Interviewer: How does a small protein grip a site that combines an oily patch, an exposed strand edge and a charged rim? The target is a bacterial universal stress protein, and the binder has 63 residues.

Target sequence: MADIKRILFATDFSDNSRYALTFAISFAQKYDAMLYVLHVIQQPSYPLGMYAEISFDAMDKFSQSISEAVQKEMQTLKEKDLKGCSKFECLIVHGTPFLEILRTAKEKNVELIVVGTHGRTGLDHVLFGSTAEKVVRRAPCPVLSVRLPGKEFKIA

Starting binder: MDKEIILEILEEAYKHGYPSATLYDNNGKPIAVYLQKDDKVELYFKDEFKDVLKYFKEVLKKR

Predicted complex (target, then binder):
């Protein structure tokens, strides 16, 4: 039986991401599906010379600060956007966004990935747009791309 | 992907008022597209899903 019981949505906590999340929530509820809400903390890249000038204590405090901020954002998302959703799991991981999205989709046996994209340029949100393109090209399952309102869209 | 599920995905996206939605298969190829433009909806469905297109047009008539 072809059924969708596991849906993955990746968030960067932007308004664009939250707009696309409304579909993921609604569709998951309609199918009584598990909704995985993933955020990927992309670790900063430091030149090798920079390591000699950064203390381990400063690096640890910086990483802890980011983790705490992400946990707060995810908790807000749970309370405001997911409060009516009965089946969800929030995940916070470290890595390269498109790789961790693909890894999570495979590990959780996800059957649909939902992404939000911008209009005809795609450049307005380069990081998230680039991630969406890489996910679409490599996903182990179907991907739904929804376009956000506010820009004129032309089919070439 | 099951034809009924394709219809349900696009119907739910349309109900949410998204200007467009594209469903891709697991090879990155588009299966189905709709675009809301002014008072029109433009549609593309892969040939093997043209019967899904028929039912999606019925969804559009309810609006």
């Amino acid at each position: 039986m072809a059924d969708i019981k596991r849906i993955l949505f990746a968030t960067d906590f932007s308004d664009n991401s939250r707009y696309a999340l409304t579909f993921a929530i609604s569709f998951a509820q309609k199918y009584d599906a598990m909704l995985y809400v993933l955020h990927v903390i992309q670790q900063p890249s430091y030149p090798l010379g920079m390591y000699a000038e950064i203390s381990f204590d400063a690096m640890d405090k910086f990483s802890q600060s980011i983790s705490e901020a992400v946990q707060k954002e995810m908790q807000t998302l749970k309370e405001k956007d997911l409060k009516g959703c009965s089946k969800f799991e929030c995940l916070i991981v470290h890595g390269t966004p498109f790789l961790e999205i693909l890894r999570t989709a495979k590990e959780k046996n996800v059957e649909l990935i939902v992404v939000g994209t911008h209009g005809r340029t795609g450049l307005d949100h380069v990081l998230f747009g680039s991630t969406a393109e890489k996910v679409v090209r490599r996903a182990p399952c179907p991907v739904l791309s929804v376009r956000l309102p506010g820009k004129e869209f032309k089919i070439a | 992907m099951d034809k009924e599920i394709i219809l349900e995905i696009l119907e739910e996206a349309y109900k949410h008022g998204y200007p467009s939605a594209t469903l891709y298969d697991n090879n990155g190829k588009p299966i189905a597209v709709y675009l809301q433009k002014d008072d029109k909806v433009e549609l593309y469905f892969k040939d093997e899903f043209k019967d899904v297109l028929k039912y999606f047009k019925e969804v559009l008539k309810k609006r």

Designer: It lays a helix over the patch and pairs a strand with that edge. All structures and effects on binding here are computed from a model's view of the interface, not measured.

Interviewer: With that as the baseline, what does S20E do?

Designer: It is predicted to diminish binding. On the binder's first strand, Glu20 keeps serine's backbone hydrogen bond to target Arg147 and adds packing and a salt bridge. However, binder Ala13 and His16 lose contact with target Phe23, which may outweigh the gain.

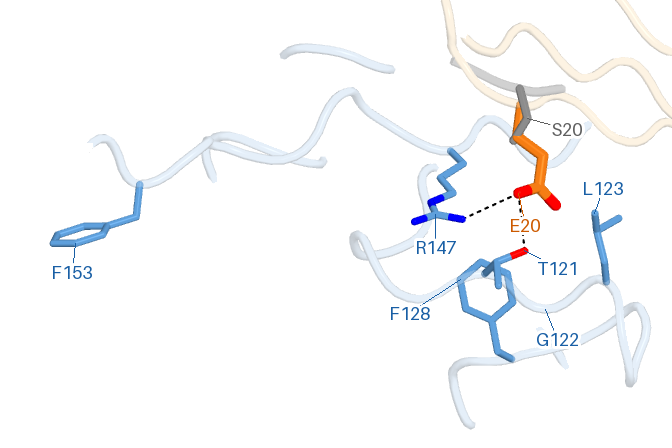
S20E near target Arg147, with the old side chain gray, the new one orange and target residues blue. These views use one predicted model apiece and draw its polar contacts as dashes; the text follows the consensus of the predictions, so the two can differ.

Interviewer: And Y18F?

Designer: The modelled interaction gets stronger. In the loop after the binder's first helix, tyrosine hydrogen-bonds to target Thr22 and the backbone of Tyr19 and Phe23. Phenylalanine gives up those bonds, still rests against target Tyr19, Phe23 and Val146, and also reaches Ala20 and Leu148. This pocket seems to prefer a wholly nonpolar ring. The design becomes the baseline.

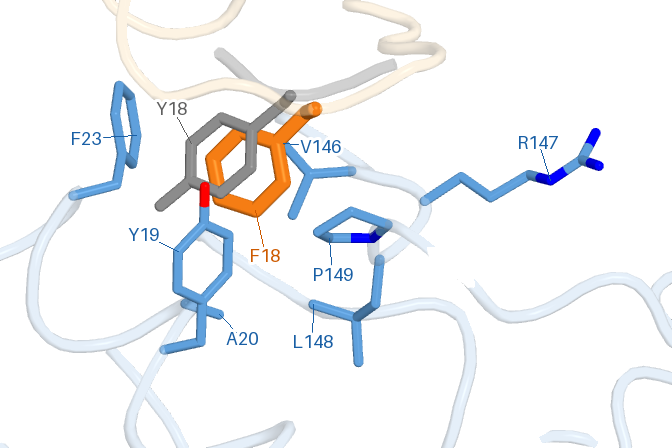
Y18F among target Tyr19, Ala20, Phe23, Val146 and Leu148.

Interviewer: What about E8D+E11K+E42K?

Designer: Together they are expected to help, and all three carry forward. On the helix, Asp8 retains glutamate's contacts with target Tyr31 and forms a salt bridge with Lys30. Binder position 11, previously without a stable partner, now puts a like charge near that lysine, while 42, on the third strand, stays out of the interface. The salt bridge may contribute, but no single swap can take the credit.

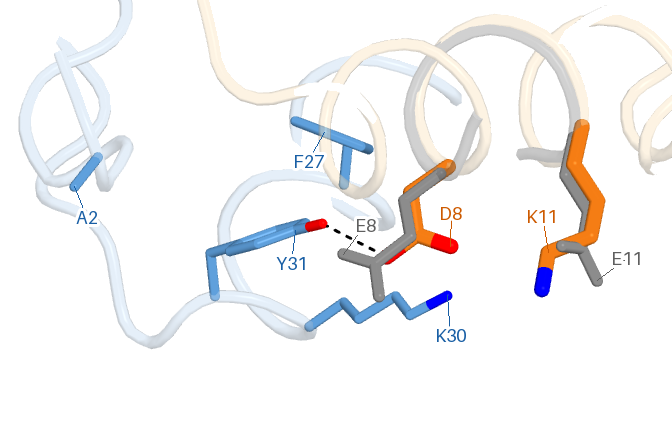
E8D+E11K beside target Phe27, Lys30 and Tyr31.

Interviewer: How does I9F fare?

Designer: The modelled interaction becomes much weaker. From the helix, Ile9 nestles against target Phe27, Leu112 and Leu144. Phenylalanine keeps only Leu144 of these and meets Phe23 instead, suggesting that shape matters here as well as oiliness.

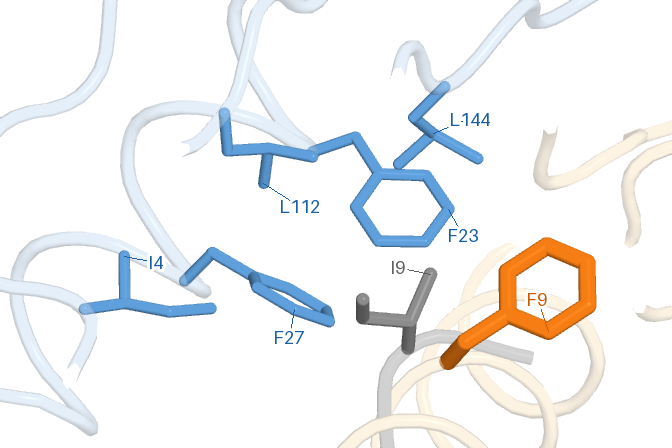
I9F with target Phe23, Phe27, Leu112 and Leu144.

Interviewer: What does S20E do on the present baseline?

Designer: It is again expected to hurt. Glutamate trades serine's side-chain hydrogen bond to target Arg147 for a salt bridge and packing. Binder Ala13 once more loses target Phe23, so the longer side chain may disturb how the helix sits.

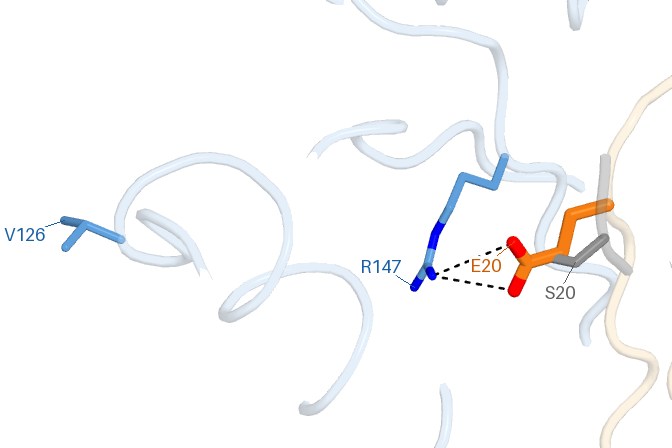
S20E alongside target Val126 and Arg147.

Interviewer: And H16N+S20L+T22I?

Designer: This design is predicted to diminish binding sharply. In the baseline, the helix's His16 touches target Tyr19, Thr22 and Phe23, while binder Ser20 and Thr22 pair with the backbone of target Arg147 and Ser145. The variant cannot be placed reliably, so its contacts offer no explanation.

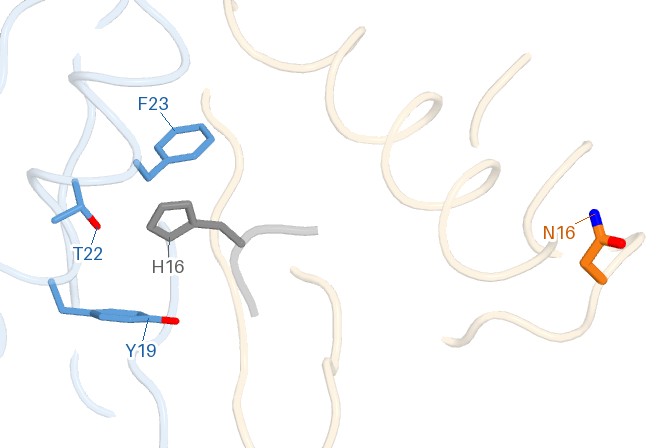
H16N, overlaid on the baseline's pose, near target Tyr19, Thr22 and Phe23.

Interviewer: What happens with F18I?

Designer: The modelled interaction weakens. Isoleucine holds on to target Tyr19, Phe23 and Val146 but misses Ala20 and Leu148. The smaller, branched side chain probably fills the pocket less completely than the ring.

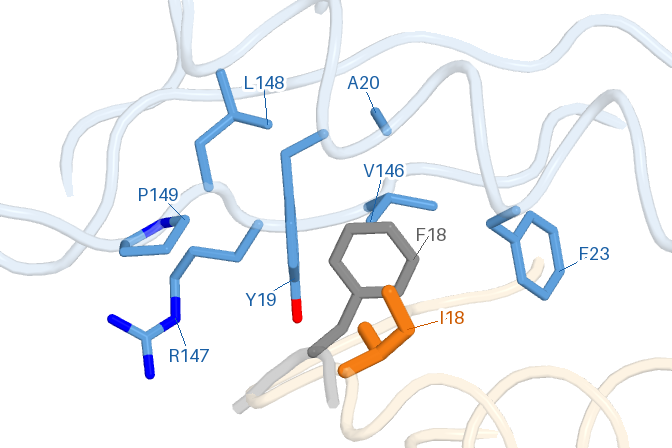
F18I amid target Tyr19, Ala20, Phe23, Val146 and Leu148.

Interviewer: How about N26K?

Designer: Predicted binding is about the same. In the loop after the binder's first strand, either side chain leans on target Cys141, and the added charge finds no partner. Asn26 stays.

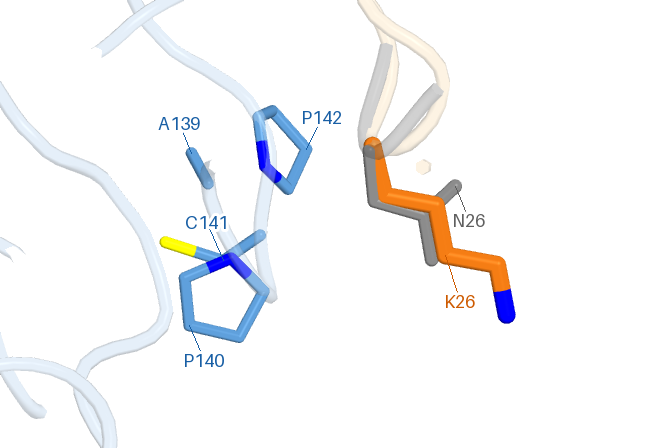
N26K next to target Pro140, Cys141 and Pro142.

Interviewer: And L23E?

Designer: That is expected to hurt badly. Leu23, on the binder's pairing strand, lies against target Leu144. No dependable pose emerges with glutamate, plausibly because burying a charge on this oily surface is costly.

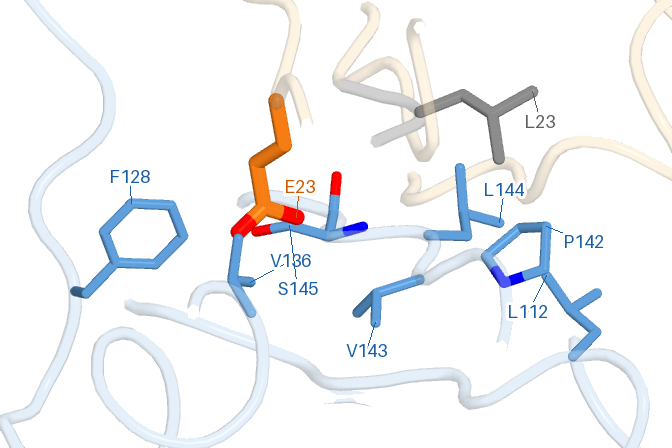
L23E, overlaid on the baseline's pose, near target Leu112, Pro142 and Leu144.

Interviewer: What comes of M1V+A13I+F18L?

Designer: A much weaker modelled interaction. At the binder's tip, Val1 still touches target Pro142, and the helix's Ile13 still touches target Phe23. Leu18 loses target Ala20 and Leu148, as isoleucine does. That may be part of the cost, but the swaps are not separated here.

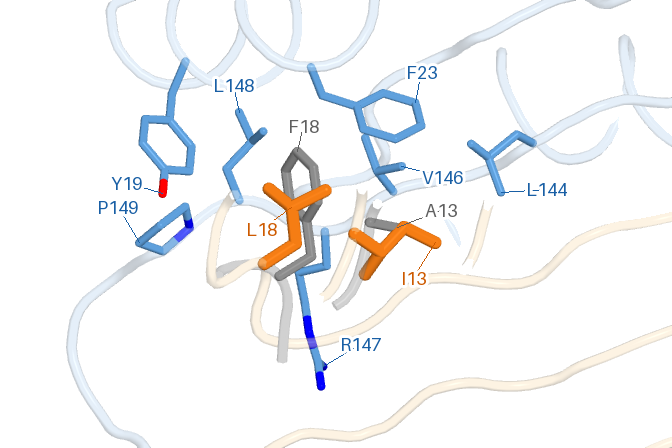
A13I+F18L with target Tyr19, Phe23, Val146 and Leu148.

Interviewer: And F18Y+P19T+Q36L?

Designer: The combination is predicted to diminish binding. Tyr18 hydrogen-bonds to the target backbone but loses target Ala20. Next door, Thr19 exchanges proline's packing against target Arg147 and Leu148 for hydrogen bonds to the Arg147 backbone. Binder position 36 has no lasting contact either way. The new polar bonds may not repay the lost packing.

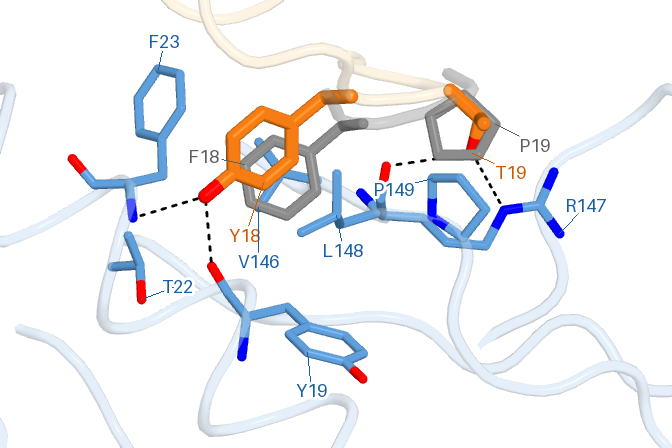
F18Y+P19T near target Tyr19, Phe23, Arg147, Leu148 and Pro149.

Interviewer: What does Q36F do?

Designer: It is expected neither to help nor to hurt. On the binder's second strand, neither glutamine nor phenylalanine consistently reaches the target, and the baseline stands.

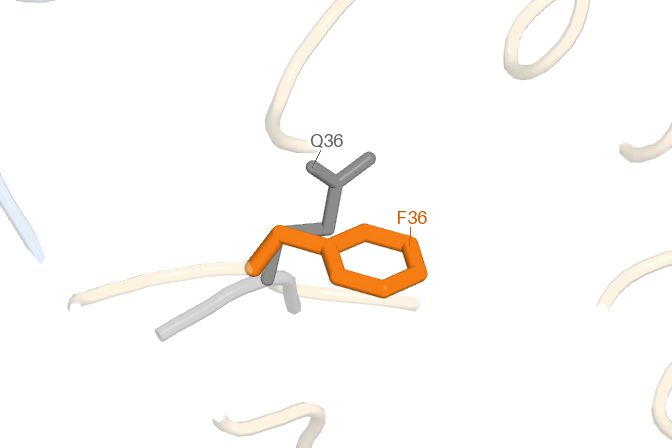
Q36F, with no target residue near enough to draw.

Interviewer: And M1F?

Designer: The modelled interaction gets far weaker. Binder Met1 touches target Pro142, and phenylalanine keeps that contact while adding Ile4 and Leu112. The contacts do not explain the drop.

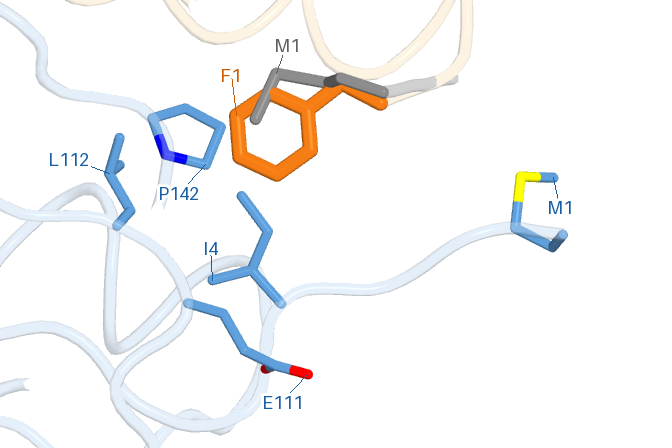
M1F beside target Ile4, Leu112 and Pro142.

Interviewer: How does I9G do?

Designer: It is predicted to diminish binding greatly. Without a side chain, this helix position loses target Leu112 and only grazes Phe23, Phe27 and Leu144. Glycine probably leaves a cavity and may loosen the helix. Taken with I9F, this suggests a space suited to a medium-sized hydrophobic group.

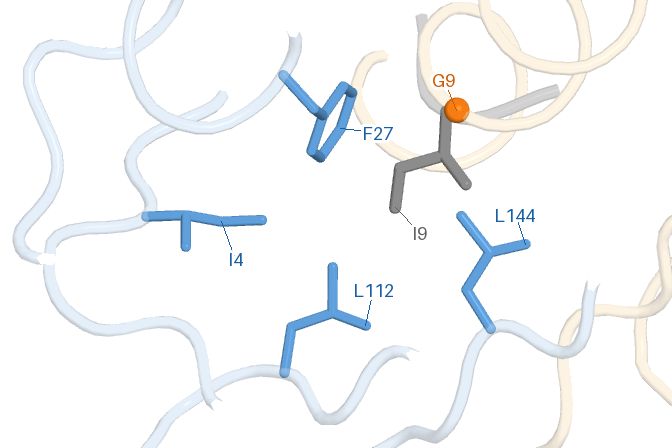
I9G facing target Phe27, Leu112 and Leu144.

Interviewer: What about H16I?

Designer: The modelled interaction hardly changes. Isoleucine drops histidine's hydrogen bonds to target Thr22 and Phe23, yet still lies against Tyr19 and Phe23 and keeps the backbone bond to Tyr19. Those side-chain bonds appear dispensable, though the baseline retains His16.

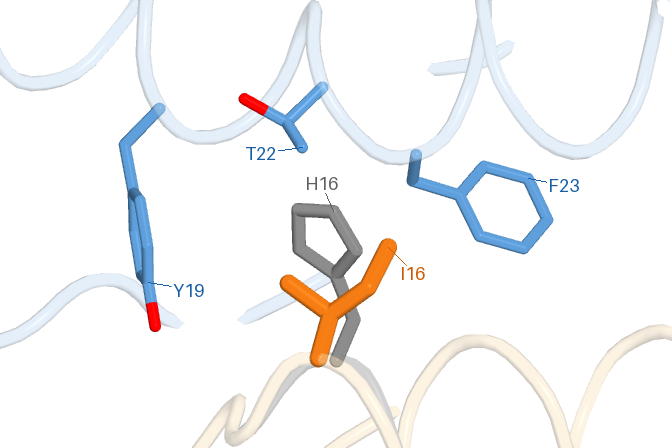
H16I against target Tyr19, Thr22 and Phe23.

Interviewer: And D8L+A21Y+Y24W?

Designer: They are expected to hurt severely. In the baseline, Asp8 bonds to target Lys30 and Tyr31. On the pairing strand, Ala21 just brushes the target, while Tyr24 covers target Val136, Val143 and Ser145. Lost polar bonds or crowding could be responsible, but the variant's placement is too uncertain to tell.

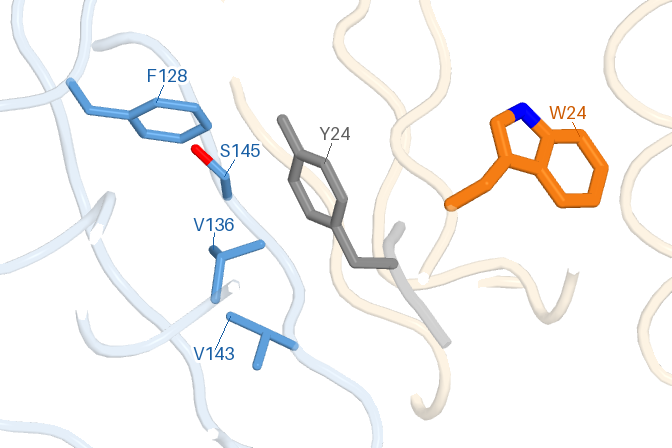
Y24W, overlaid on the baseline's pose, near target Val136, Val143 and Ser145.

Interviewer: Which design is best overall?

Designer: The one carrying E8D+E11K+Y18F+E42K. Its interface is confidently modelled, and its predicted binding is far stronger than the starting binder's.

Its sequence: MDKEIILDILKEAYKHGFPSATLYDNNGKPIAVYLQKDDKVKLYFKDEFKDVLKYFKEVLKKR

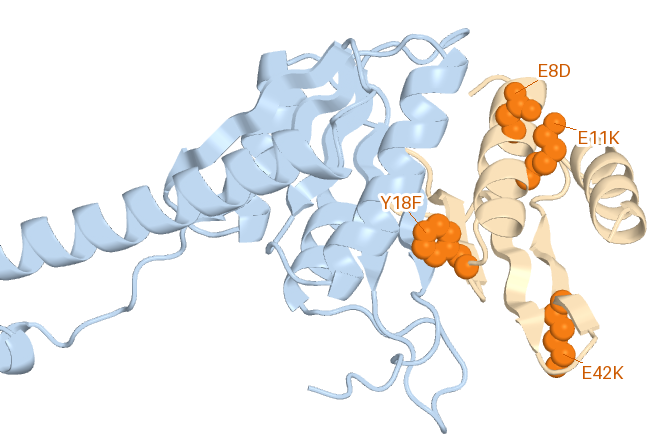
The whole final complex, with the target pale blue, the binder pale orange and side chains changed from the start as orange spheres.

Interviewer: So what does this target want from a binder?

Designer: The predictions favor closely fitted nonpolar side chains: phenylalanine at binder position 18 for the pocket between target Phe23 and Leu148, isoleucine at 9 for target Phe27, Leu112 and Leu144, and leucine at 23, also against Leu144. Binder Ser20, Thr22 and Tyr24 supply the backbone pairing, and methionine is preferred to phenylalanine at 1. At the rim, Asp8 faces target Lys30 and Tyr31, though its support comes only together with binder Lys11 and Lys42. Positions 16, 26 and 36 each tolerate the single swap tried. The predictions argue against glutamate at 20 or 23, phenylalanine or glycine at 9, and a hydroxyl or a smaller side chain at 18.